Target, an archaeal winged helix-turn-helix domain-containing protein: MGQAEVVNFLKKCEKPVTRKEIADGLNWDPIRVSRLLKDLLKGKDIDFIEHQRDEASKLVGYVLLRRTRFFFLVEGYGD

Starting antibody Fv: VH: EVQLVQSGGDLVQPGGSLRLSCAVSGFKVKKRAMTWVRQAPGRGLEWVSLIFPLGVTYYADSVKGRFTISRDNSKNTLYLQMNSLRVEDTAVYYCARIPRFRGSDGKHAYWGQGTLVTVSS VL: DIQMTQSPSALSASVGDRVTITCQASQDIDSYLNWYQQKPGKAPKLLIYDASSLQTGVPSRFSGGGSGTDFTFTISSLQPEDIATYYCHQTYSLPLTFGQGTKVELK

Predicted structure:
């Protein structure tokens, strides 16, 4: 429940995005988004790339405290 | 048949500029993450830059602000614009599609033949 | 940055020997690890992706294993054409770092 909404959100993104950005964009509880991302990763519908703290902070526009995962649809999703 | 055909290598002076090209056939560069990797003479492999299908770009710290990865989707060609070149940029440069992510289309790996860039006074 | 440490840096072995190379990541990278073979003057060739998956057309004497921080690459019976430098490469975290390489030579 809710996986389709996360996928549709990611389809509209022009770049990889963090869990927080997904949660904020859907106006959902971050815990719910975390569970959905775990399921989507297991199903191989999405993937992520990690950024080190400083680069991740530049990408989101505010200070992050640690390395952070950025999520995206797998290459060729829906082909 | 997949081919990545590179061109644009040269001998340049420090502070100079050069544009490397990687003409691709067999898949659309627009639809795949593409990378540049370099290898200094007698040295190991070093990742340089990455462009995602959506056009977002990433760079190694050693080249950030000086190098620009780009592509021309109508020509199916990947580029590396190198500015403010330094002696330590001397290397063979490879364009590549490499496996990056678990469980995705990761079995596809293709490399160009490499092109030498020499930066020397 | 994730450091990728290969061991050994170089080795000599005879045809038919079992060869093992290790790669250690400075942080957990799950299975986001590839193994490449590179011969002089040539581009790297992918042998193993996703830590243990054999690339199409690669002989079955090559294998990979491990997850997290500790990975192994094995040639079960070294052949003359396997003389090359081998690199591990992590794709979990930017920057996408390579190991320093392992040069494999004939005894």
């Amino acid at each position: 429940m809710g996986q389709a909404e996360v996928v549709n959100f990611l389809k509209k993104c022009e770049k990889p995005v963090t869990r927080k950005e997904i949660a904020d964009g859907l106006n959902w509880d971050p815990i719910r988004v975390s569970r959905l991302l775990k399921d989507l990763l297991k199903g191989k519908d999405i993937d992520f790339i990690e950024h080190q703290r400083d680069e991740a902070s530049k990408l989101v526009g505010y200070v992050l405290l640690r390395r952070t995962r950025f999520f995206f649809l797998v290459e060729g999703y829906g082909d | 048949e997949v081919q990545l055909v590179q061109s644009g290598g040269d001998l340049v002076q420090p502070g100079g500029s050069l544009r490397l090209s990687c003409a691709v056939s067999g898949f659309k560069v627009k639809k795949r993450a593409m990378t540049w990797v370099r290898q200094a003479p007698g040295r190991g492999l070093e990742w340089v830059s990455l462009i995602f299908p959506l056009g977002v770009t990433y760079y190694a710290d050693s080249v950030k602000g000086r190098f620009t990865i780009s592509r021309d989707n109508s020509k199916n060609t990947l580029y590396l614009q190198m500015n403010s070149l330094r002696v330590e940029d001397t290397a063979v440069y490879y364009c590549a599609r490499i496996p990056r992510f678990r469980g995705s289309d990761g079995k596809h790996a293709y490399w160009g033949q490499g092109t030498l860039v020499t930066v020397s006074s | 940055d994730i450091q990728m440490t290969q061991s050994p840096s170089a080795l000599s072995a005879s045809v038919g020997d079992r060869v093992t190379i290790t790669c250690q990541a400075s942080q957990d990278i799950d299975s986001y690890l590839n193994w490449y073979q590179q011969k002089p003057g040539k581009a790297p060739k992918l042998l193993i992706y996703d830590a243990s998956s054999l690339q199409t057309g690669v002989p079955s004497r090559f294998s990979g294993g491990g997850s997290g921080t500790d990975f192994t690459f094995t040639i079960s019976s070294l052949q003359p054409e396997d003389i090359a430098t081998y690199y591990c490469h992590q794709t979990y975290s930017l920057p996408l770092t390579f190991g320093q390489g392992t040069k494999v030579e004939l005894k």

The site centres on a target strand running from Asp47 to His51, together with Phe72 and Pro16. VL Tyr92 and Leu94 form backbone hydrogen bonds with target Glu50, while VH Phe52 and Phe101 rest against target Phe72. The target's charges are mixed here, with Arg67 and Arg69 near Glu50, and Glu75 facing VH. Antibody residues carry a VH or VL label, and numbering is sequential along each chain. All structures and outcomes below come from computation, and none was measured in an experiment.

VL Leu94Val, in CDR-L3, ranks about level with the start and is not kept. Valine touches target Ile49 and His51 just as leucine does and retains the backbone bond to Glu50, so a smaller hydrophobic side chain seems sufficient.

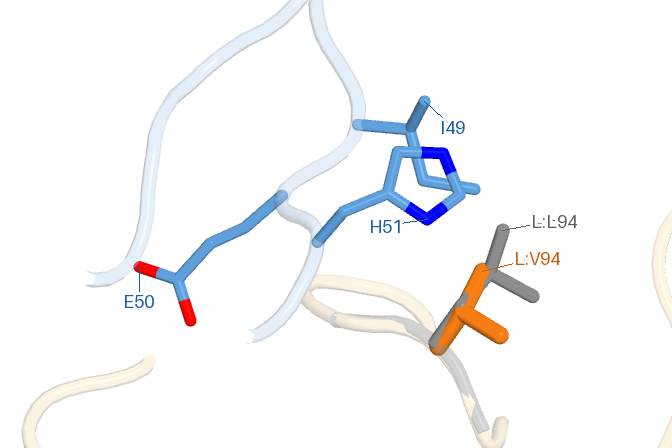
VL Leu94Val, with the old side chain in gray, the new one in orange, and target Ile49, Glu50 and His51 in blue. Dashes in these pictures mark polar contacts in a single prediction; the discussion ignores those that don't recur across predictions.

VL Gln27Lys, in CDR-L1, is predicted to impair binding. Glutamine hydrogen-bonds to both Glu50 and Arg67 of the target. Lysine makes a salt bridge with Glu50 but brings its positive charge close to Arg67. A neutral amide probably suits this spot between opposite charges better, and glutamine stays.

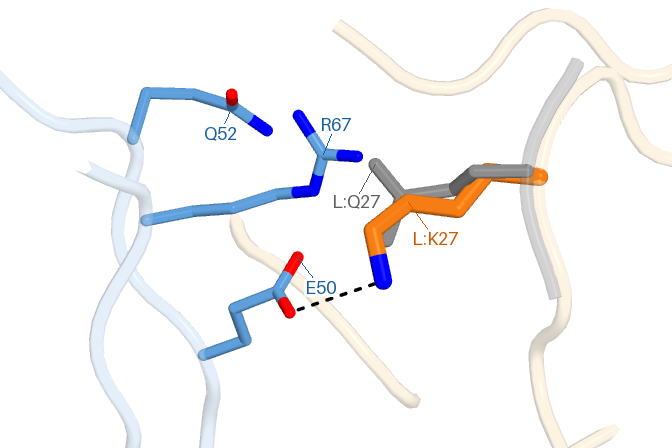
VL Gln27Lys beside target Glu50, Gln52 and Arg67.

With VL Tyr92Asp in CDR-L3, the design ranks far lower and is dropped. Tyrosine lies against target Phe48 and Glu50 and hydrogen-bonds to Arg69. The mutant cannot be placed reliably, so its contacts are unknown. Lost packing and repulsion from Glu50 are plausible causes.

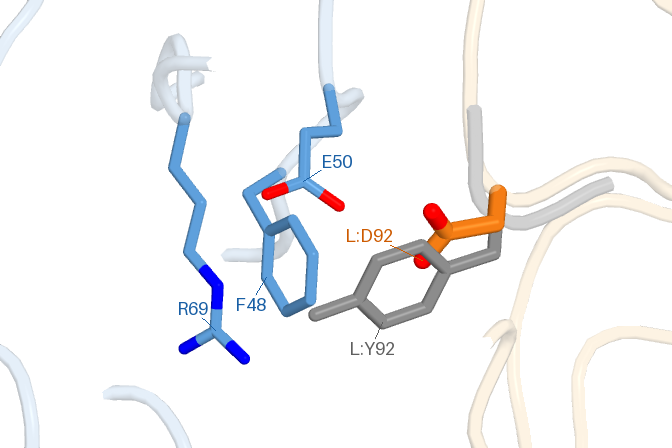
VL Tyr92Asp with target Phe48, Glu50 and Arg69.

VH Pro53Val, in CDR-H2, leaves the ranking essentially unchanged. Proline only grazes target Glu75, and valine makes fuller contact, but nonpolar surface against a charged residue apparently adds little. The start remains the working design.

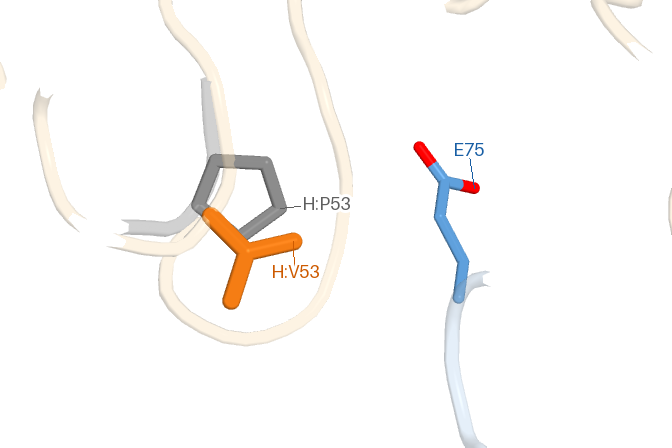
VH Pro53Val next to target Glu75.

VH Phe52Leu, one position earlier, is predicted to improve binding and gives the new working design. Phenylalanine contacts target Pro16 and Phe72. Leucine keeps Phe72, and VH Val56 takes over Pro16. Further away, VH Arg100 gains a salt bridge to target Asp47 as VL Tyr32 loses its hydrogen bond there, VL Gln27 switches from target Glu50 to Gln52, and VH Leu54 leaves target Glu14. The benefit may come from this wider resettling around a smaller side chain.

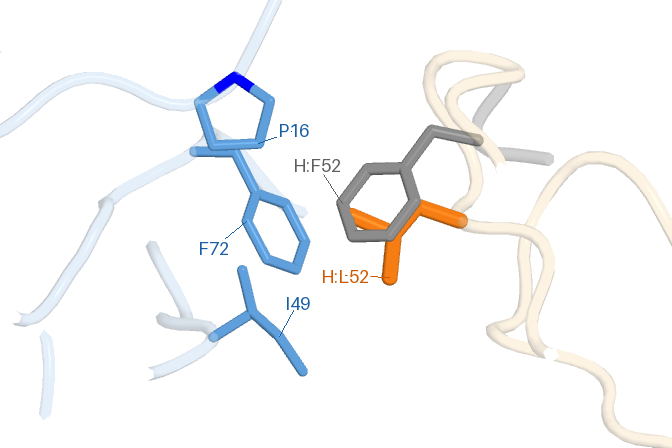
VH Phe52Leu among target Pro16, Ile49 and Phe72.

VH Leu52Thr is expected to be a much weaker binder, so leucine stays. Leucine sits against target Phe72, whereas the threonine design yields no trustworthy arrangement. Threonine is probably too short and polar for a spot that both phenylalanine and leucine can fill.

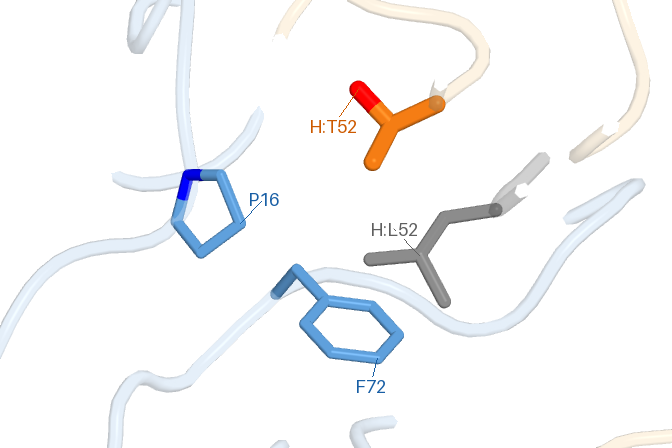
VH Leu52Thr with target Pro16 and Phe72.

VH Arg32Tyr, in CDR-H1, ranks higher and joins the working design. Arginine has a salt bridge to target Asp79, while tyrosine makes no consistent contact with the target in this design. The contacts do not explain the gain.

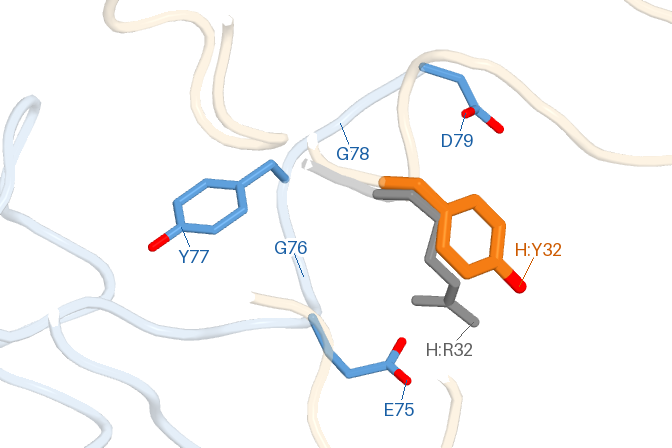
VH Arg32Tyr beside the target stretch from Glu75 to Asp79.

The design with VH Gly103Arg in CDR-H3 is predicted to bind more weakly and is set aside. Glycine just brushes target Lys44 and Val74. Arginine leans on Val74 and adds a salt bridge to target Asp45, which looks attractive on paper. Perhaps the loop needs glycine's backbone freedom, or immobilising a long charged side chain costs more than it returns.

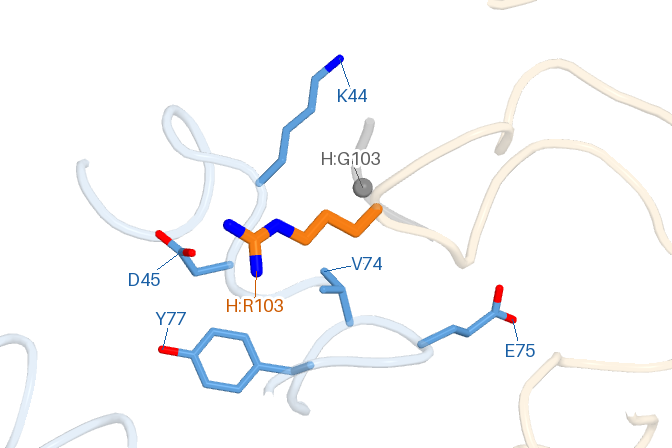
VH Gly103Arg with target Lys44, Asp45 and Val74.

VL Tyr92Arg is superior by the score and is carried forward. Arginine preserves the packing against target Phe48 and Glu50 and adds a salt bridge to Glu50. It gives up tyrosine's contact with target Arg67 and hydrogen bond to Arg69, and its charge sits near both. Taken with the aspartate result, this suggests that covering Phe48 and complementing Glu50 matter more here than the nearby positive charges.

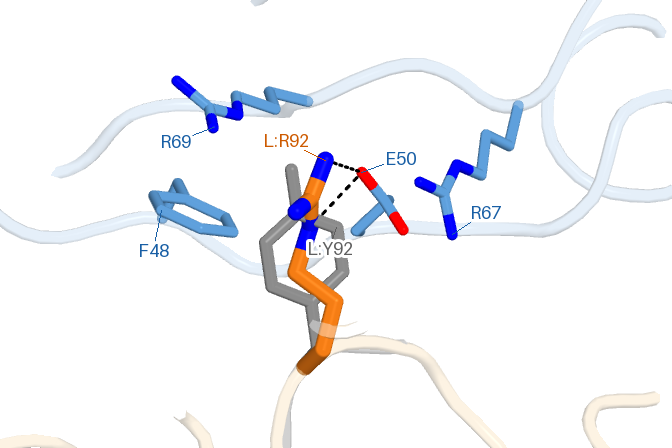
VL Tyr92Arg among target Phe48, Glu50, Arg67 and Arg69.

VH Ser104Thr, in CDR-H3, ranks about the same as the working design and is not adopted. Serine has no regular partner, and threonine reaches target Lys44, a contact that seems too minor to register.

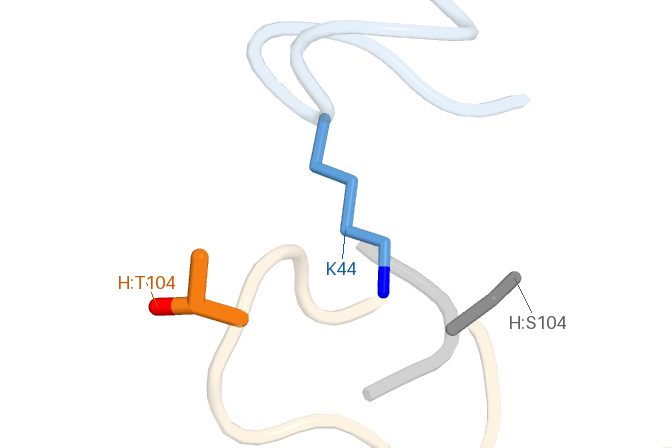
VH Ser104Thr near target Lys44, with the old binder overlaid on the new pose.

VL Leu94Met makes no real difference to predicted binding, and leucine is retained. Both residues contact target Ile49 and hold the backbone bond to Glu50. Methionine also reaches target His51, but VL Ser93 loses its hydrogen bond to the Glu50 backbone, so the changes may cancel.

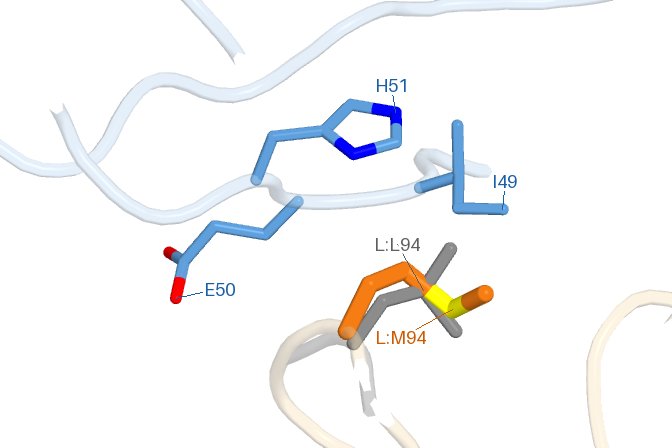
VL Leu94Met against target Ile49, Glu50 and His51.

VL Asp30Tyr, in CDR-L1, is roughly equivalent by the score and is left out. Aspartate skims target Arg69 and tyrosine skims Arg67. Neither engages closely, which may be why such a large chemical change does so little.

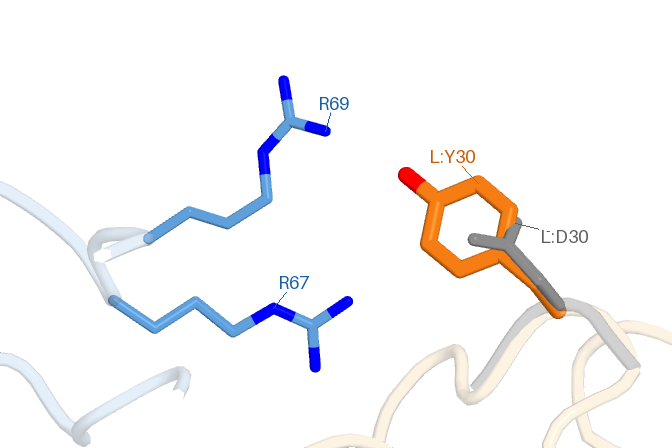
VL Asp30Tyr near target Arg67 and Arg69.

VH Tyr58Phe, in CDR-H2, ranks lower, so tyrosine stays. Either ring lies against target Ile49 and His51, and the mutant even gains contacts from VH Lys31 to target Glu75 and from VH Leu54 to target Pro16. The hydroxyl appears to matter, though the contacts do not show why.

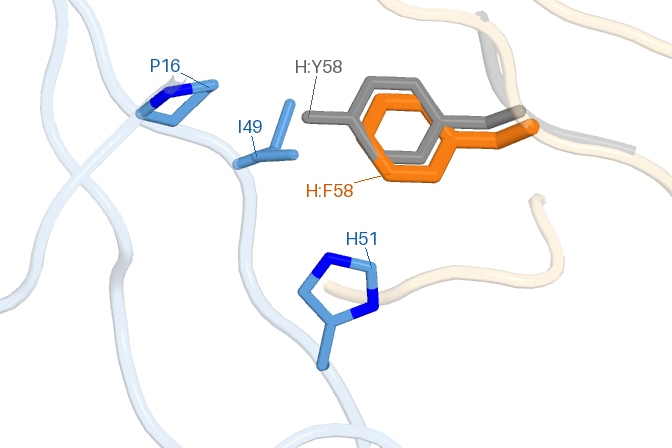
VH Tyr58Phe with target Pro16, Ile49 and His51.

VL Leu94Lys is predicted to impair binding severely and is discarded. Lysine keeps the backbone bond to target Glu50 and touches His51, but it loses Ile49, as does VH Leu52. Leucine, valine and methionine at VL 94 all cover target Ile49, so the likely problem is a charge intruding on a hydrophobic patch shared by both chains.

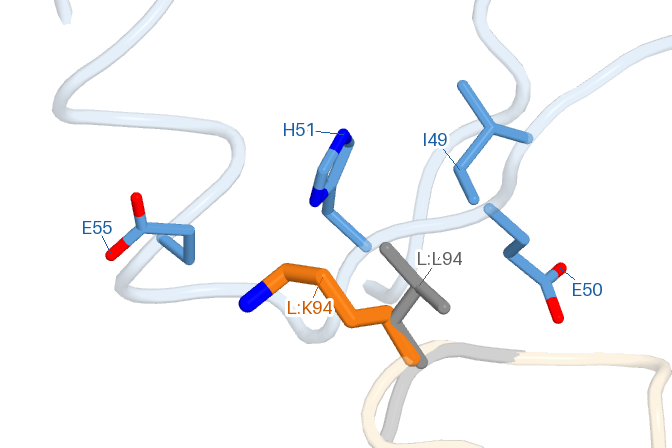
VL Leu94Lys with target Ile49, Glu50, His51 and Glu55.

VH Arg97Ile, at the base of CDR-H3, ranks on a par with the working design, which stands. Arginine forms a salt bridge with target Asp79 and isoleucine has no lasting contact, suggesting that this bridge is worth little.

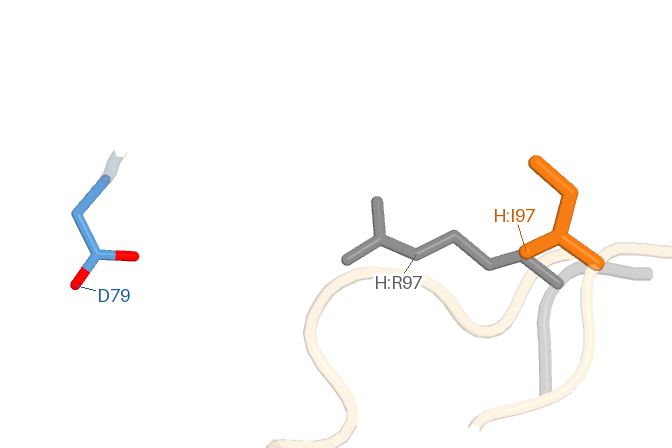
VH Arg97Ile and target Asp79.

With VH Lys31Arg in CDR-H1, predicted binding is about the same, and the mutation is not kept. Lysine has no stable partner, and arginine only just reaches target Asp79, consistent with a position on the fringe of the site.

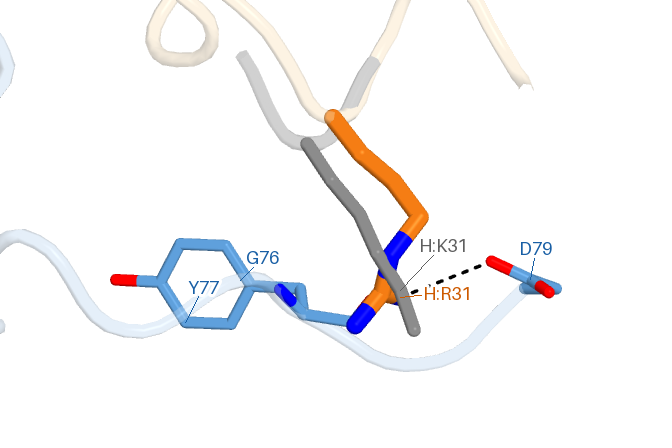
VH Lys31Arg near target Gly76, Tyr77 and Asp79.

VH Arg97Lys hardly moves the ranking, and arginine stays. Lysine conserves the charge but loses the salt bridge to target Asp79 without finding another partner. As with isoleucine, the bridge looks dispensable.

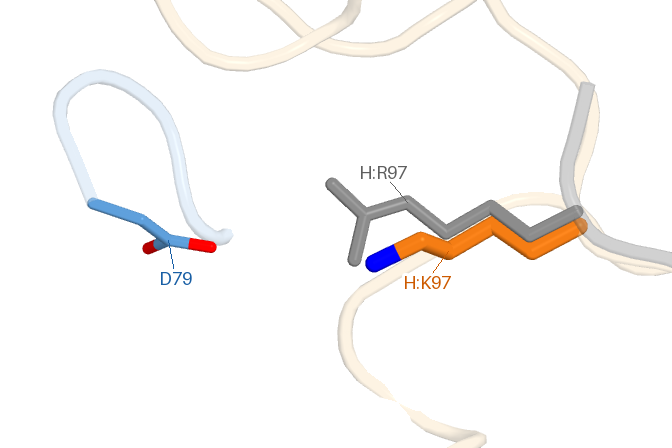
VH Arg97Lys and target Asp79.

The best design overall is VH Arg32Tyr + VH Phe52Leu + VL Tyr92Arg. It ranks far higher than the start, and its interface is predicted with confidence. In the final model, VH Leu52 contacts target Ile49 as well as Phe72, and VH Tyr32 hydrogen-bonds to target Asp79, a contact not consistently present when that mutation first appears.

Final sequence: VH: EVQLVQSGGDLVQPGGSLRLSCAVSGFKVKKYAMTWVRQAPGRGLEWVSLILPLGVTYYADSVKGRFTISRDNSKNTLYLQMNSLRVEDTAVYYCARIPRFRGSDGKHAYWGQGTLVTVSS VL: DIQMTQSPSALSASVGDRVTITCQASQDIDSYLNWYQQKPGKAPKLLIYDASSLQTGVPSRFSGGGSGTDFTFTISSLQPEDIATYYCHQTRSLPLTFGQGTKVELK

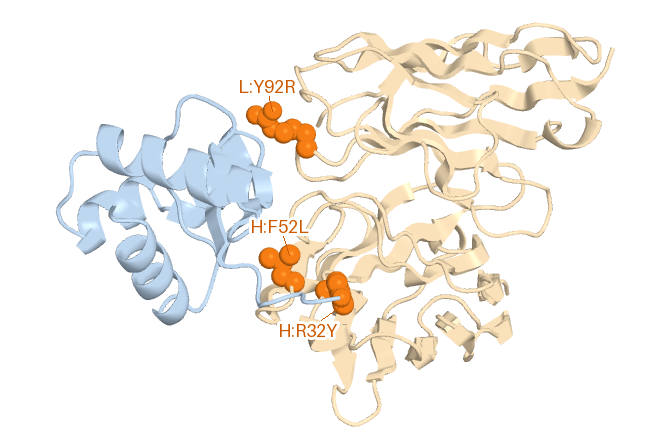
The whole final complex, with the target in pale blue, the binder in pale orange and the side chains that differ from the start as orange spheres.

For this target, the predictions favor hydrophobic cover over Ile49 and Phe72, supplied by VH Leu52, Tyr58 and Phe101 together with VL Leu94. Leucine is the best of the residues tried at VH 52, tyrosine beats phenylalanine at VH 58, and VL 94 accepts leucine, valine or methionine. Around target Glu50, the best model has hydrogen bonds from VL Ser93 and the VL 94 backbone, and the preferred side chains are a neutral glutamine at VL 27 and a long, positive arginine at VL 92 that also covers target Phe48. VH Arg100 pairs with target Asp47 at the start of the same strand.

The predictions argue against lysine at VL 94 or VL 27, aspartate at VL 92, threonine at VH 52 and arginine in place of VH Gly103. VH 31, 53, 97 and 104 and VL 30 are indifferent to the mutations tried. A new salt bridge does not reliably raise the ranking, so keep the hydrophobic patch covered first and judge each charge by its surroundings.